Engineer: The target is L-rhamnose mutarotase from an Acidobacteriota bacterium: MSKTYNIKRFGNVIELKADKLEEYKALHSDSHPGVRHLLTKHNIKNYSIFLHQFDDGKYFLFSYFEYVGLDFDRDMEQLKTDPENQRWWELTDPCQIPLKNRQPDEQWSQMEEVYHND

The starting nanobody, numbered sequentially along its chain, is: QVQLQESGGGLVQAGGSLRLSCAASGSISKFSELGWYRQAPGKQRELVAAILRNGVADYANSVKGRFTISRDNAANTVYLQMNSLKPEDTAVYYCNVRKAFGPFGADVYWGQGTQVTVSS

Folding the sequences together gives this model.
């Protein structure tokens, strides 16, 4: 019997300030490495961020990533306390507007997964 | 780690005004969000007002037009101006500051609270 490890999947949403659209895209361009190596180091894979503009003209970001490690709490604590990652969030957080109904310990609102197919 | 201390609460008649202050033990300029919450007896703590580092402010519907959040980064202080107070505004008011970690959450630091009592 082969072992199957459960991959943790995360979907998140946040509003993007319209006047920060080009700045946000530039920060995430392929020529700007950002903190991609820290994500990999802490077992985060398949990280995508999707942009959509709704009928009222507002922009929203939808992200998806997977955690493939063995100790989620330790990886998250190390990621959160890394000074390089903290400096990265100082650049990206001002571009964003947290949703009104986010939990107190959220910046991005975590979405409920209602379907998954391998 | 930052410590927060609220002041300016008290007893006030309906229709009156109060200004709450929240003094921080260190710099507030780097936090992603500063906020005021309140908790009435037997109820859950609820958001009253928040102000982002980028200047965007958000208010609970029940206080829009009556309350104003502001910040003074040089004084490391967050304010809540409360006008046209109603008995239903009676609660313990807490300030907080938030340090965000992108999609991985936020750390929240709370003050000890200040009582606001609005008599009819």

Analyst: Every structure and outcome here is a computed prediction, not a laboratory measurement.

Engineer: The first variant has F31L, K99L and G102S. Binder F31 has no steady contact, K99 grazes target Q86, and G102 brushes target W89, Q107 and W108. What happens?

Analyst: It is a far poorer predicted binder, with no reliable pose. Serine may crowd the binder's CDR3 loop, but the three edits can't be separated.

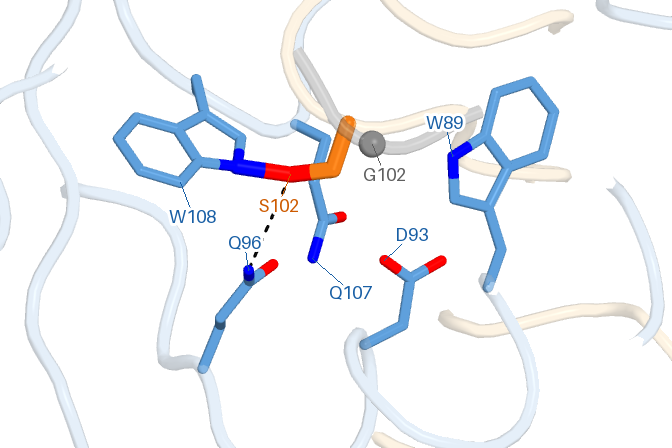
G102S near target W89, Q107 and W108, with the old side chain gray, the new one orange and target residues blue. These views use one predicted model apiece and draw its polar contacts as dashes; some don't hold up in repeat predictions, and the text doesn't count them.

Engineer: What about F101L, A106E and V108A? Binder F101 rests on target K80 and W89, A106 pairs backbones with target D105, and V108 skims target P104 and D105.

Analyst: The predicted effect is strongly negative, and the binder's placement becomes uncertain. Losing an aromatic ring and putting an acid beside target D105 could both contribute.

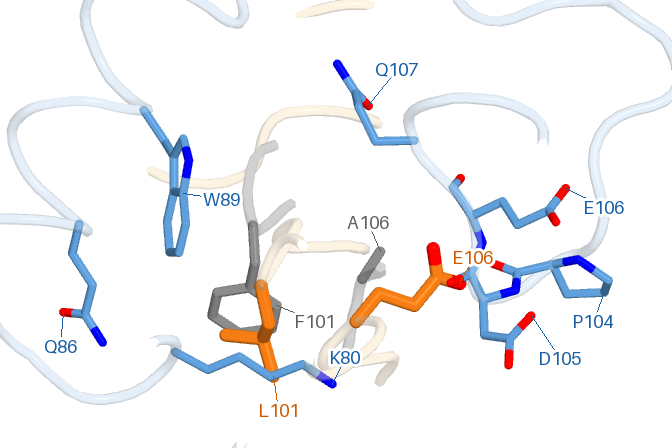
A106E and F101L, laid onto the earlier pose, near target K80, W89 and D105.

Engineer: And S32R alone? This CDR1 serine lightly touches target D93 and Q107.

Analyst: It is predicted to weaken binding greatly. No clear pose emerges, perhaps because arginine is too bulky here despite the nearby acid.

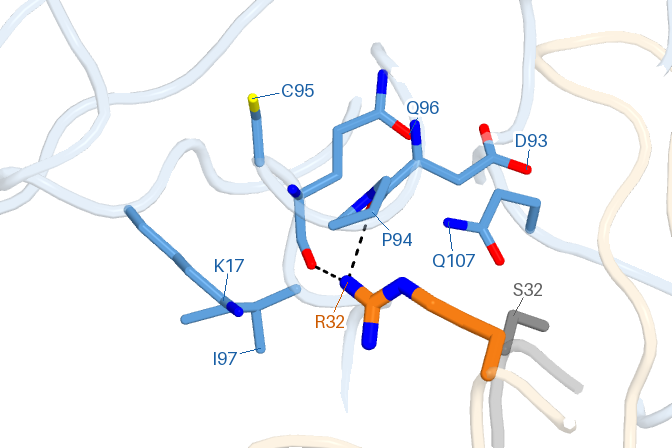
S32R near target D93, P94 and Q107.

Engineer: Next are R53G, P103S and A106K. Binder R53 grazes target E90, P103 nestles against target Y47, F65 and W108, and A106 lies on target D105.

Analyst: That variant is far inferior by the score and has no dependable pose. Serine probably suits the aromatic pocket less than proline's nonpolar ring, though no edit is isolated.

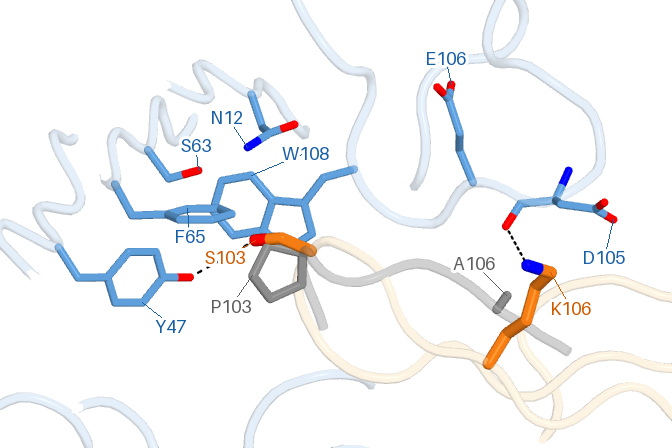
P103S and A106K near target Y47, F65, D105 and W108.

Engineer: How does G102M fare, replacing the glycine that brushes target W89, Q107 and W108?

Analyst: It is predicted to destabilize the complex, and the pose is unresolved. This turn may need glycine's small size or backbone freedom.

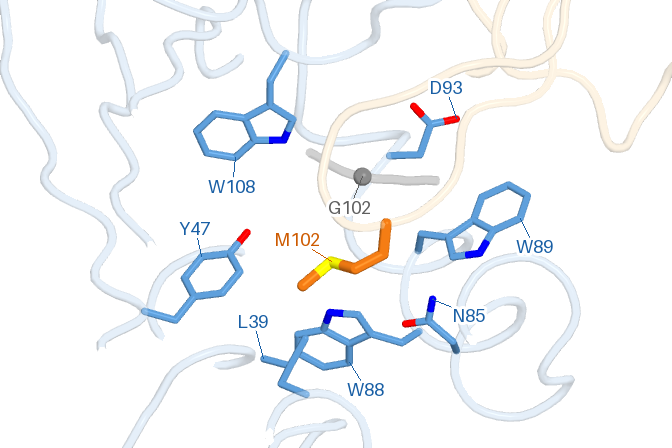
G102M near target Y47, W89 and W108.

Engineer: And G105R? That CDR3 glycine makes only glancing contact with target D105, E106 and Q107.

Analyst: The predicted effect is strongly positive, making this the running best. The arginine forms salt bridges with target D105 and E106 and a hydrogen bond to target Q110, so complementing the acidic loop probably helps in this background. Binder Y37 also gains contact with target P104.

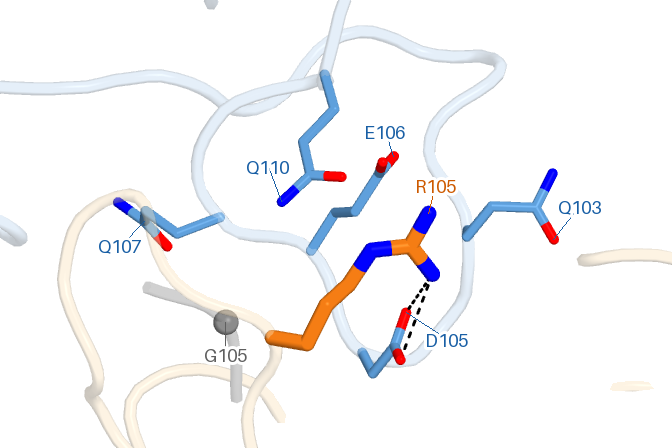
G105R near target D105, E106 and Q110.

Engineer: Suppose we add D58Q, R98L and F101Y. Binder D58 forms salt bridges with target K100 and R102, R98 hydrogen-bonds to target E106 and Q107, and F101 contacts target L79, K80 and W89.

Analyst: Together they are predicted to weaken binding sharply. Without a trustworthy pose, lost polar contacts are only a possible cause.

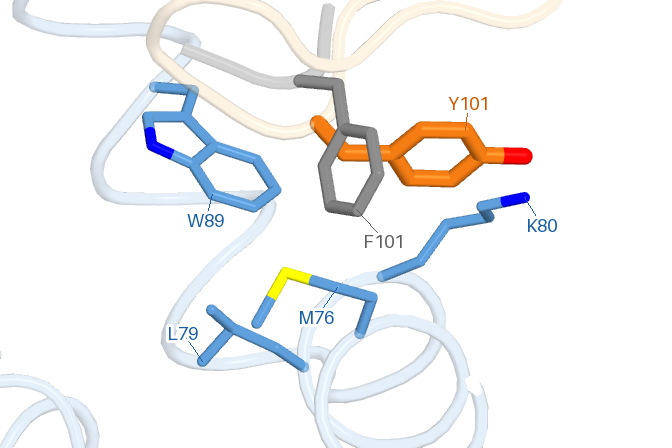
F101Y, laid onto the earlier pose, near target L79, K80 and W89.

Engineer: What of D58Q and F101Y with S32N instead? Binder S32 currently hydrogen-bonds to target D93.

Analyst: This is a better predicted binder, and all three edits carry forward. Binder N32 keeps that bond, Q58 hydrogen-bonds to target R102 and the P98 backbone, and Y101 lies against target K80 and W89. None earns sole credit, but the contrast casts suspicion on R98L in the previous variant.

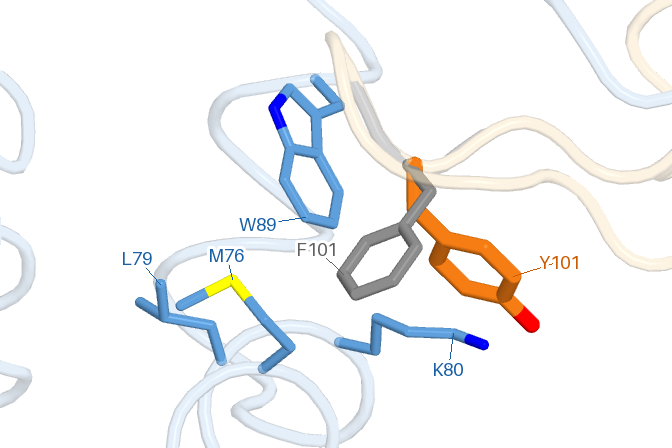
F101Y near target M76, L79, K80 and W89.

Engineer: Now F31L, L52I and R98L. Binder F31 has no steady partner, L52 covers target I97 and P98, and R98 engages target D105, E106 and Q107.

Analyst: The variant is far inferior by the score. The pose changes, putting binder L98 against target K8, F10 and F72, which suggests the edits undermine the original fit.

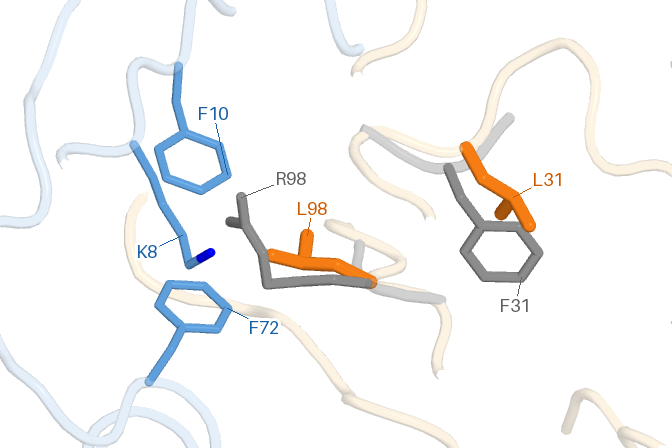
R98L and F31L, with the old binder laid onto the new pose and target K8, F10 and F72 drawn.

Engineer: How about Y59P, N96D and K99A? Binder Y59's backbone bonds to target K100, N96 grazes target P104, and K99 forms a salt bridge with target E90.

Analyst: They are predicted to destabilize the complex greatly. Proline keeps the backbone bond, but the salt bridge disappears, as does binder N61's hydrogen bond to target K100. Either loss may matter.

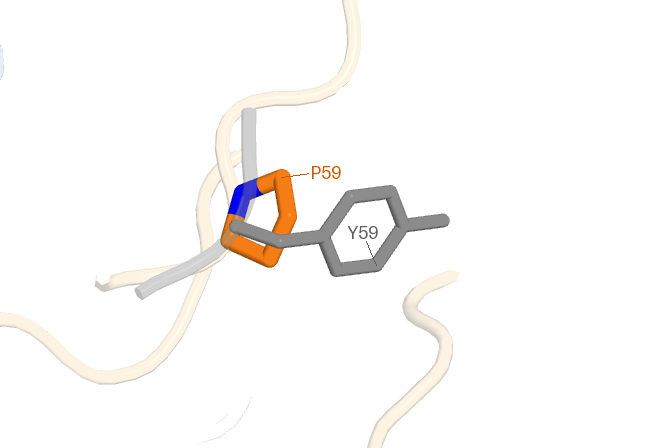
Y59P, with no target residue close enough to draw.

Engineer: And F104P, R105Y and V108A? Binder F104 sits among target I44, F65, M76, L79 and W89, while binder R105 and V108 touch target D105.

Analyst: That gives a much poorer predicted binder. Binder P104 shifts to target W108 and Q110, Y105 meets target F72, and A108 meets target P104. Withdrawing phenylalanine from the hydrophobic pocket is a likely cost.

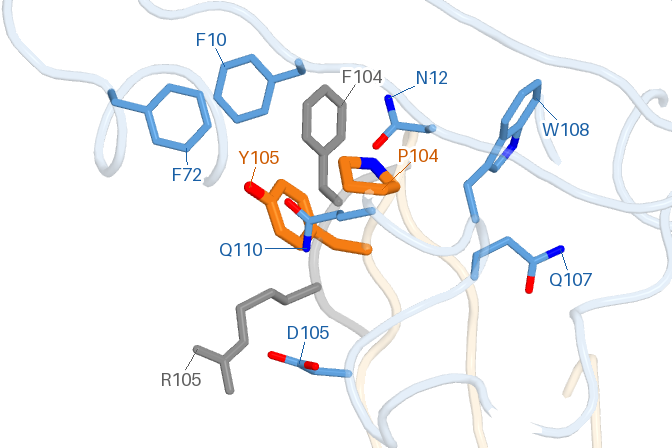
F104P and R105Y near target F72, W108 and Q110.

Engineer: What does R98L do alone? The arginine lies on target D105 and hydrogen-bonds to target Q107 and the E106 backbone, but sits near the like charge of target R102.

Analyst: Its predicted effect is strongly negative, with no settled pose. In this background, those hydrogen bonds may help position CDR3.

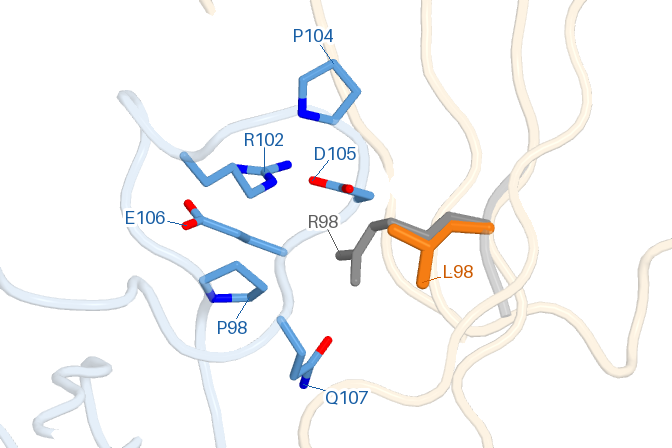
R98L, laid onto the earlier pose, near target R102, D105, E106 and Q107.

Engineer: Consider N54V, Y59F and F104L. Binder N54 bonds to the backbone of target P94 and Q96, Y59 bonds to target K100, and F104 fills the hydrophobic pocket.

Analyst: This set is predicted to weaken binding substantially. Binder F59 keeps its backbone bond, but valine cannot replace asparagine's hydrogen bonds, and leucine reaches only target M76 and W89. Both losses plausibly contribute.

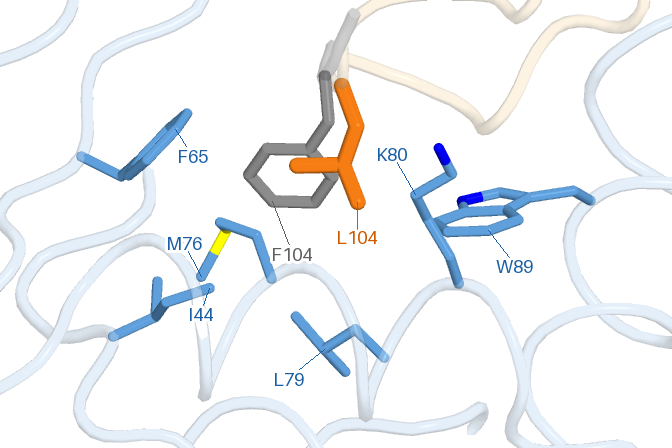
F104L near target I44, F65, M76 and W89.

Engineer: What about the reversion R105G? The arginine now has a salt bridge with target D105.

Analyst: Predicted binding is essentially unchanged, so the running best keeps arginine. Glycine hardly reaches target D105, but binder R98 gains contacts with target P104, possibly compensating. The arginine's earlier advantage seems to depend on context.

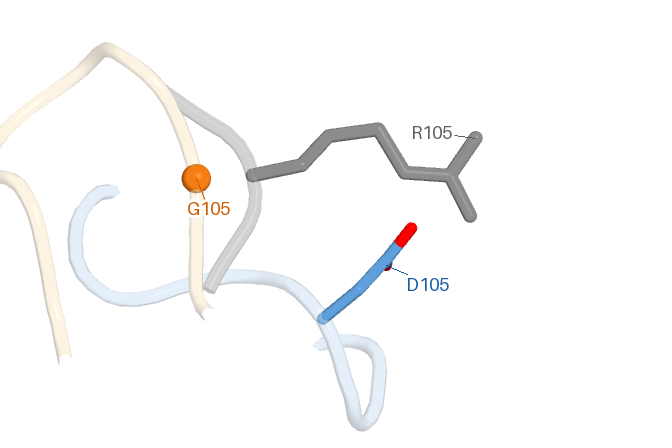
R105G near target D105.

Engineer: Then N54A, Y101Q and F104V? Binder N54 holds the target backbone at P94 and Q96, Y101 leans on target K80 and W89, and F104 occupies the pocket.

Analyst: The variant is inferior by the score. Binder A54 and Q101 find hydrogen bonds to target K17 and D93 respectively, but V104 touches only target M76 and K80. The new bonds probably cannot repay the lost anchoring.

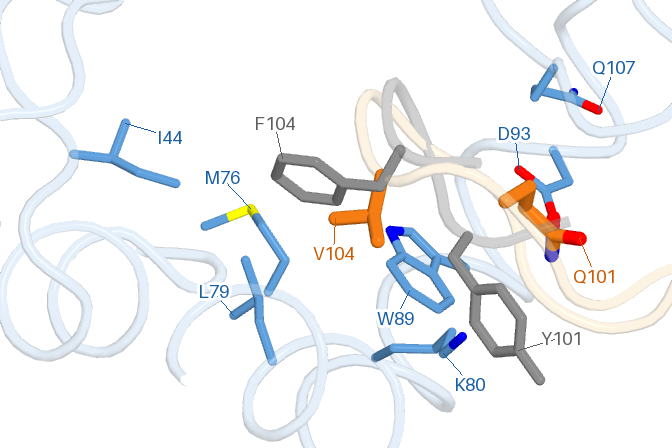
F104V and Y101Q near target M76, K80, W89 and D93.

Engineer: How do S29A, R98L and R105G combine? Binder S29 has no steady contact, R98 engages target D105 through Q107, and R105 pairs with target D105.

Analyst: They are predicted to strengthen binding, and this becomes the running best. Binder L98 rests on target D105, A29 and G105 have no steady partners, and F104 gains target L39, though binder A106 loses target D105. Alone, R98L is strongly negative and R105G neutral, so the edits appear interdependent. Glycine may let the loop accommodate leucine, but the contacts don't settle it, and S29A could contribute.

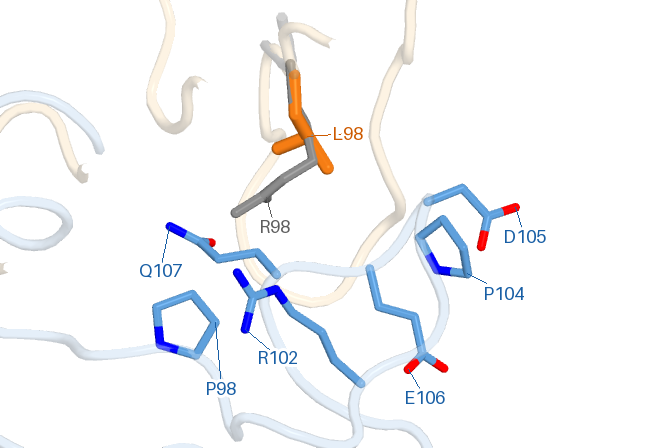
R98L near target R102, P104 and D105.

Engineer: And Y59R, A100M and Y101Q? Binder Y59 bonds to target K100, A100 touches target Q107, and Y101 meets target K80 and W89.

Analyst: They are predicted to destabilize the complex severely, leaving no convincing pose. Crowding by methionine or loss of aromatic packing might be responsible.

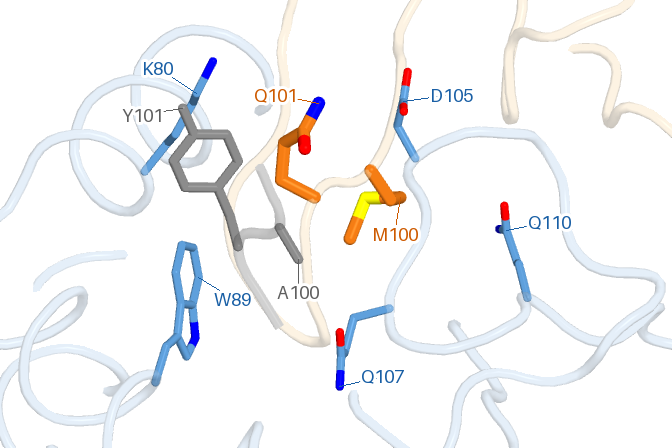
Y101Q and A100M near target K80, W89 and Q107.

Engineer: What about Y59F alone, where the binder's backbone bonds to target K100?

Analyst: The predicted effect is about neutral, and the edit isn't kept. The backbone bond survives, suggesting the tyrosine hydroxyl adds little.

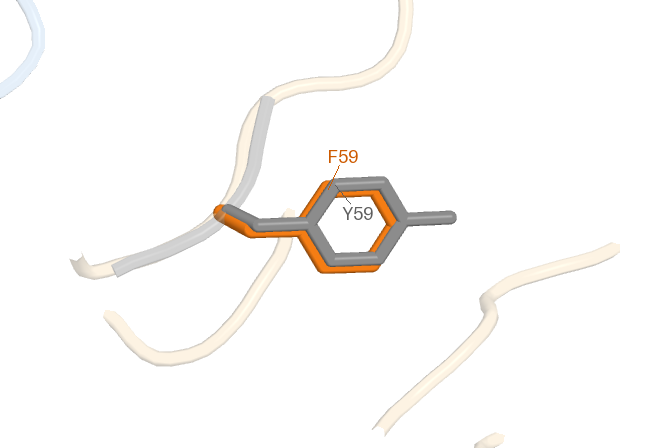
Y59F, with no target residue near enough to show.

Engineer: Which design is best overall?

Analyst: The one carrying S29A, S32N, D58Q, R98L and F101Y, with binder position 105 back to glycine. It is a far better predicted binder than the start, with a confidently modelled interface: QVQLQESGGGLVQAGGSLRLSCAASGSIAKFNELGWYRQAPGKQRELVAAILRNGVAQYANSVKGRFTISRDNAANTVYLQMNSLKPEDTAVYYCNVLKAYGPFGADVYWGQGTQVTVSS

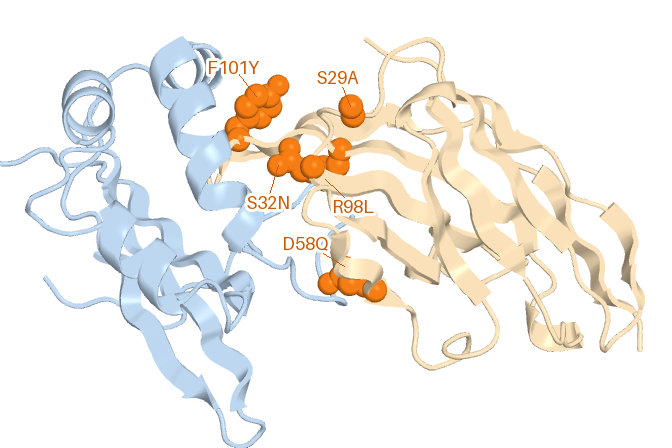
The final complex, with the target pale blue, the binder pale orange and side chains that differ from the start as orange spheres.

Engineer: So what does this target want from a binder?

Analyst: The predictions favor a CDR3 that presents rings to nonpolar surfaces: binder F104 among target L39, I44, F65, M76, L79 and W89, P103 against target F65 and W108, and an aromatic residue at 101 against target K80 and W89.

Around that core, they favor polar partners: binder N32 for target D93, E33 and Q58 for target R102, and N54 for the target backbone at P94 and Q96. Binder L52 adds nonpolar contact with target I97 and P98. Most of these preferences are inferred from contacts and grouped edits.

They disfavor arginine at binder position 32, bulk at 102, and smaller replacements for the CDR3 rings. Binder positions 98 and 105, beside the target's acidic loop, are best judged together: R98 tolerates either arginine or glycine at 105, whereas L98 is favored only alongside G105 and A29.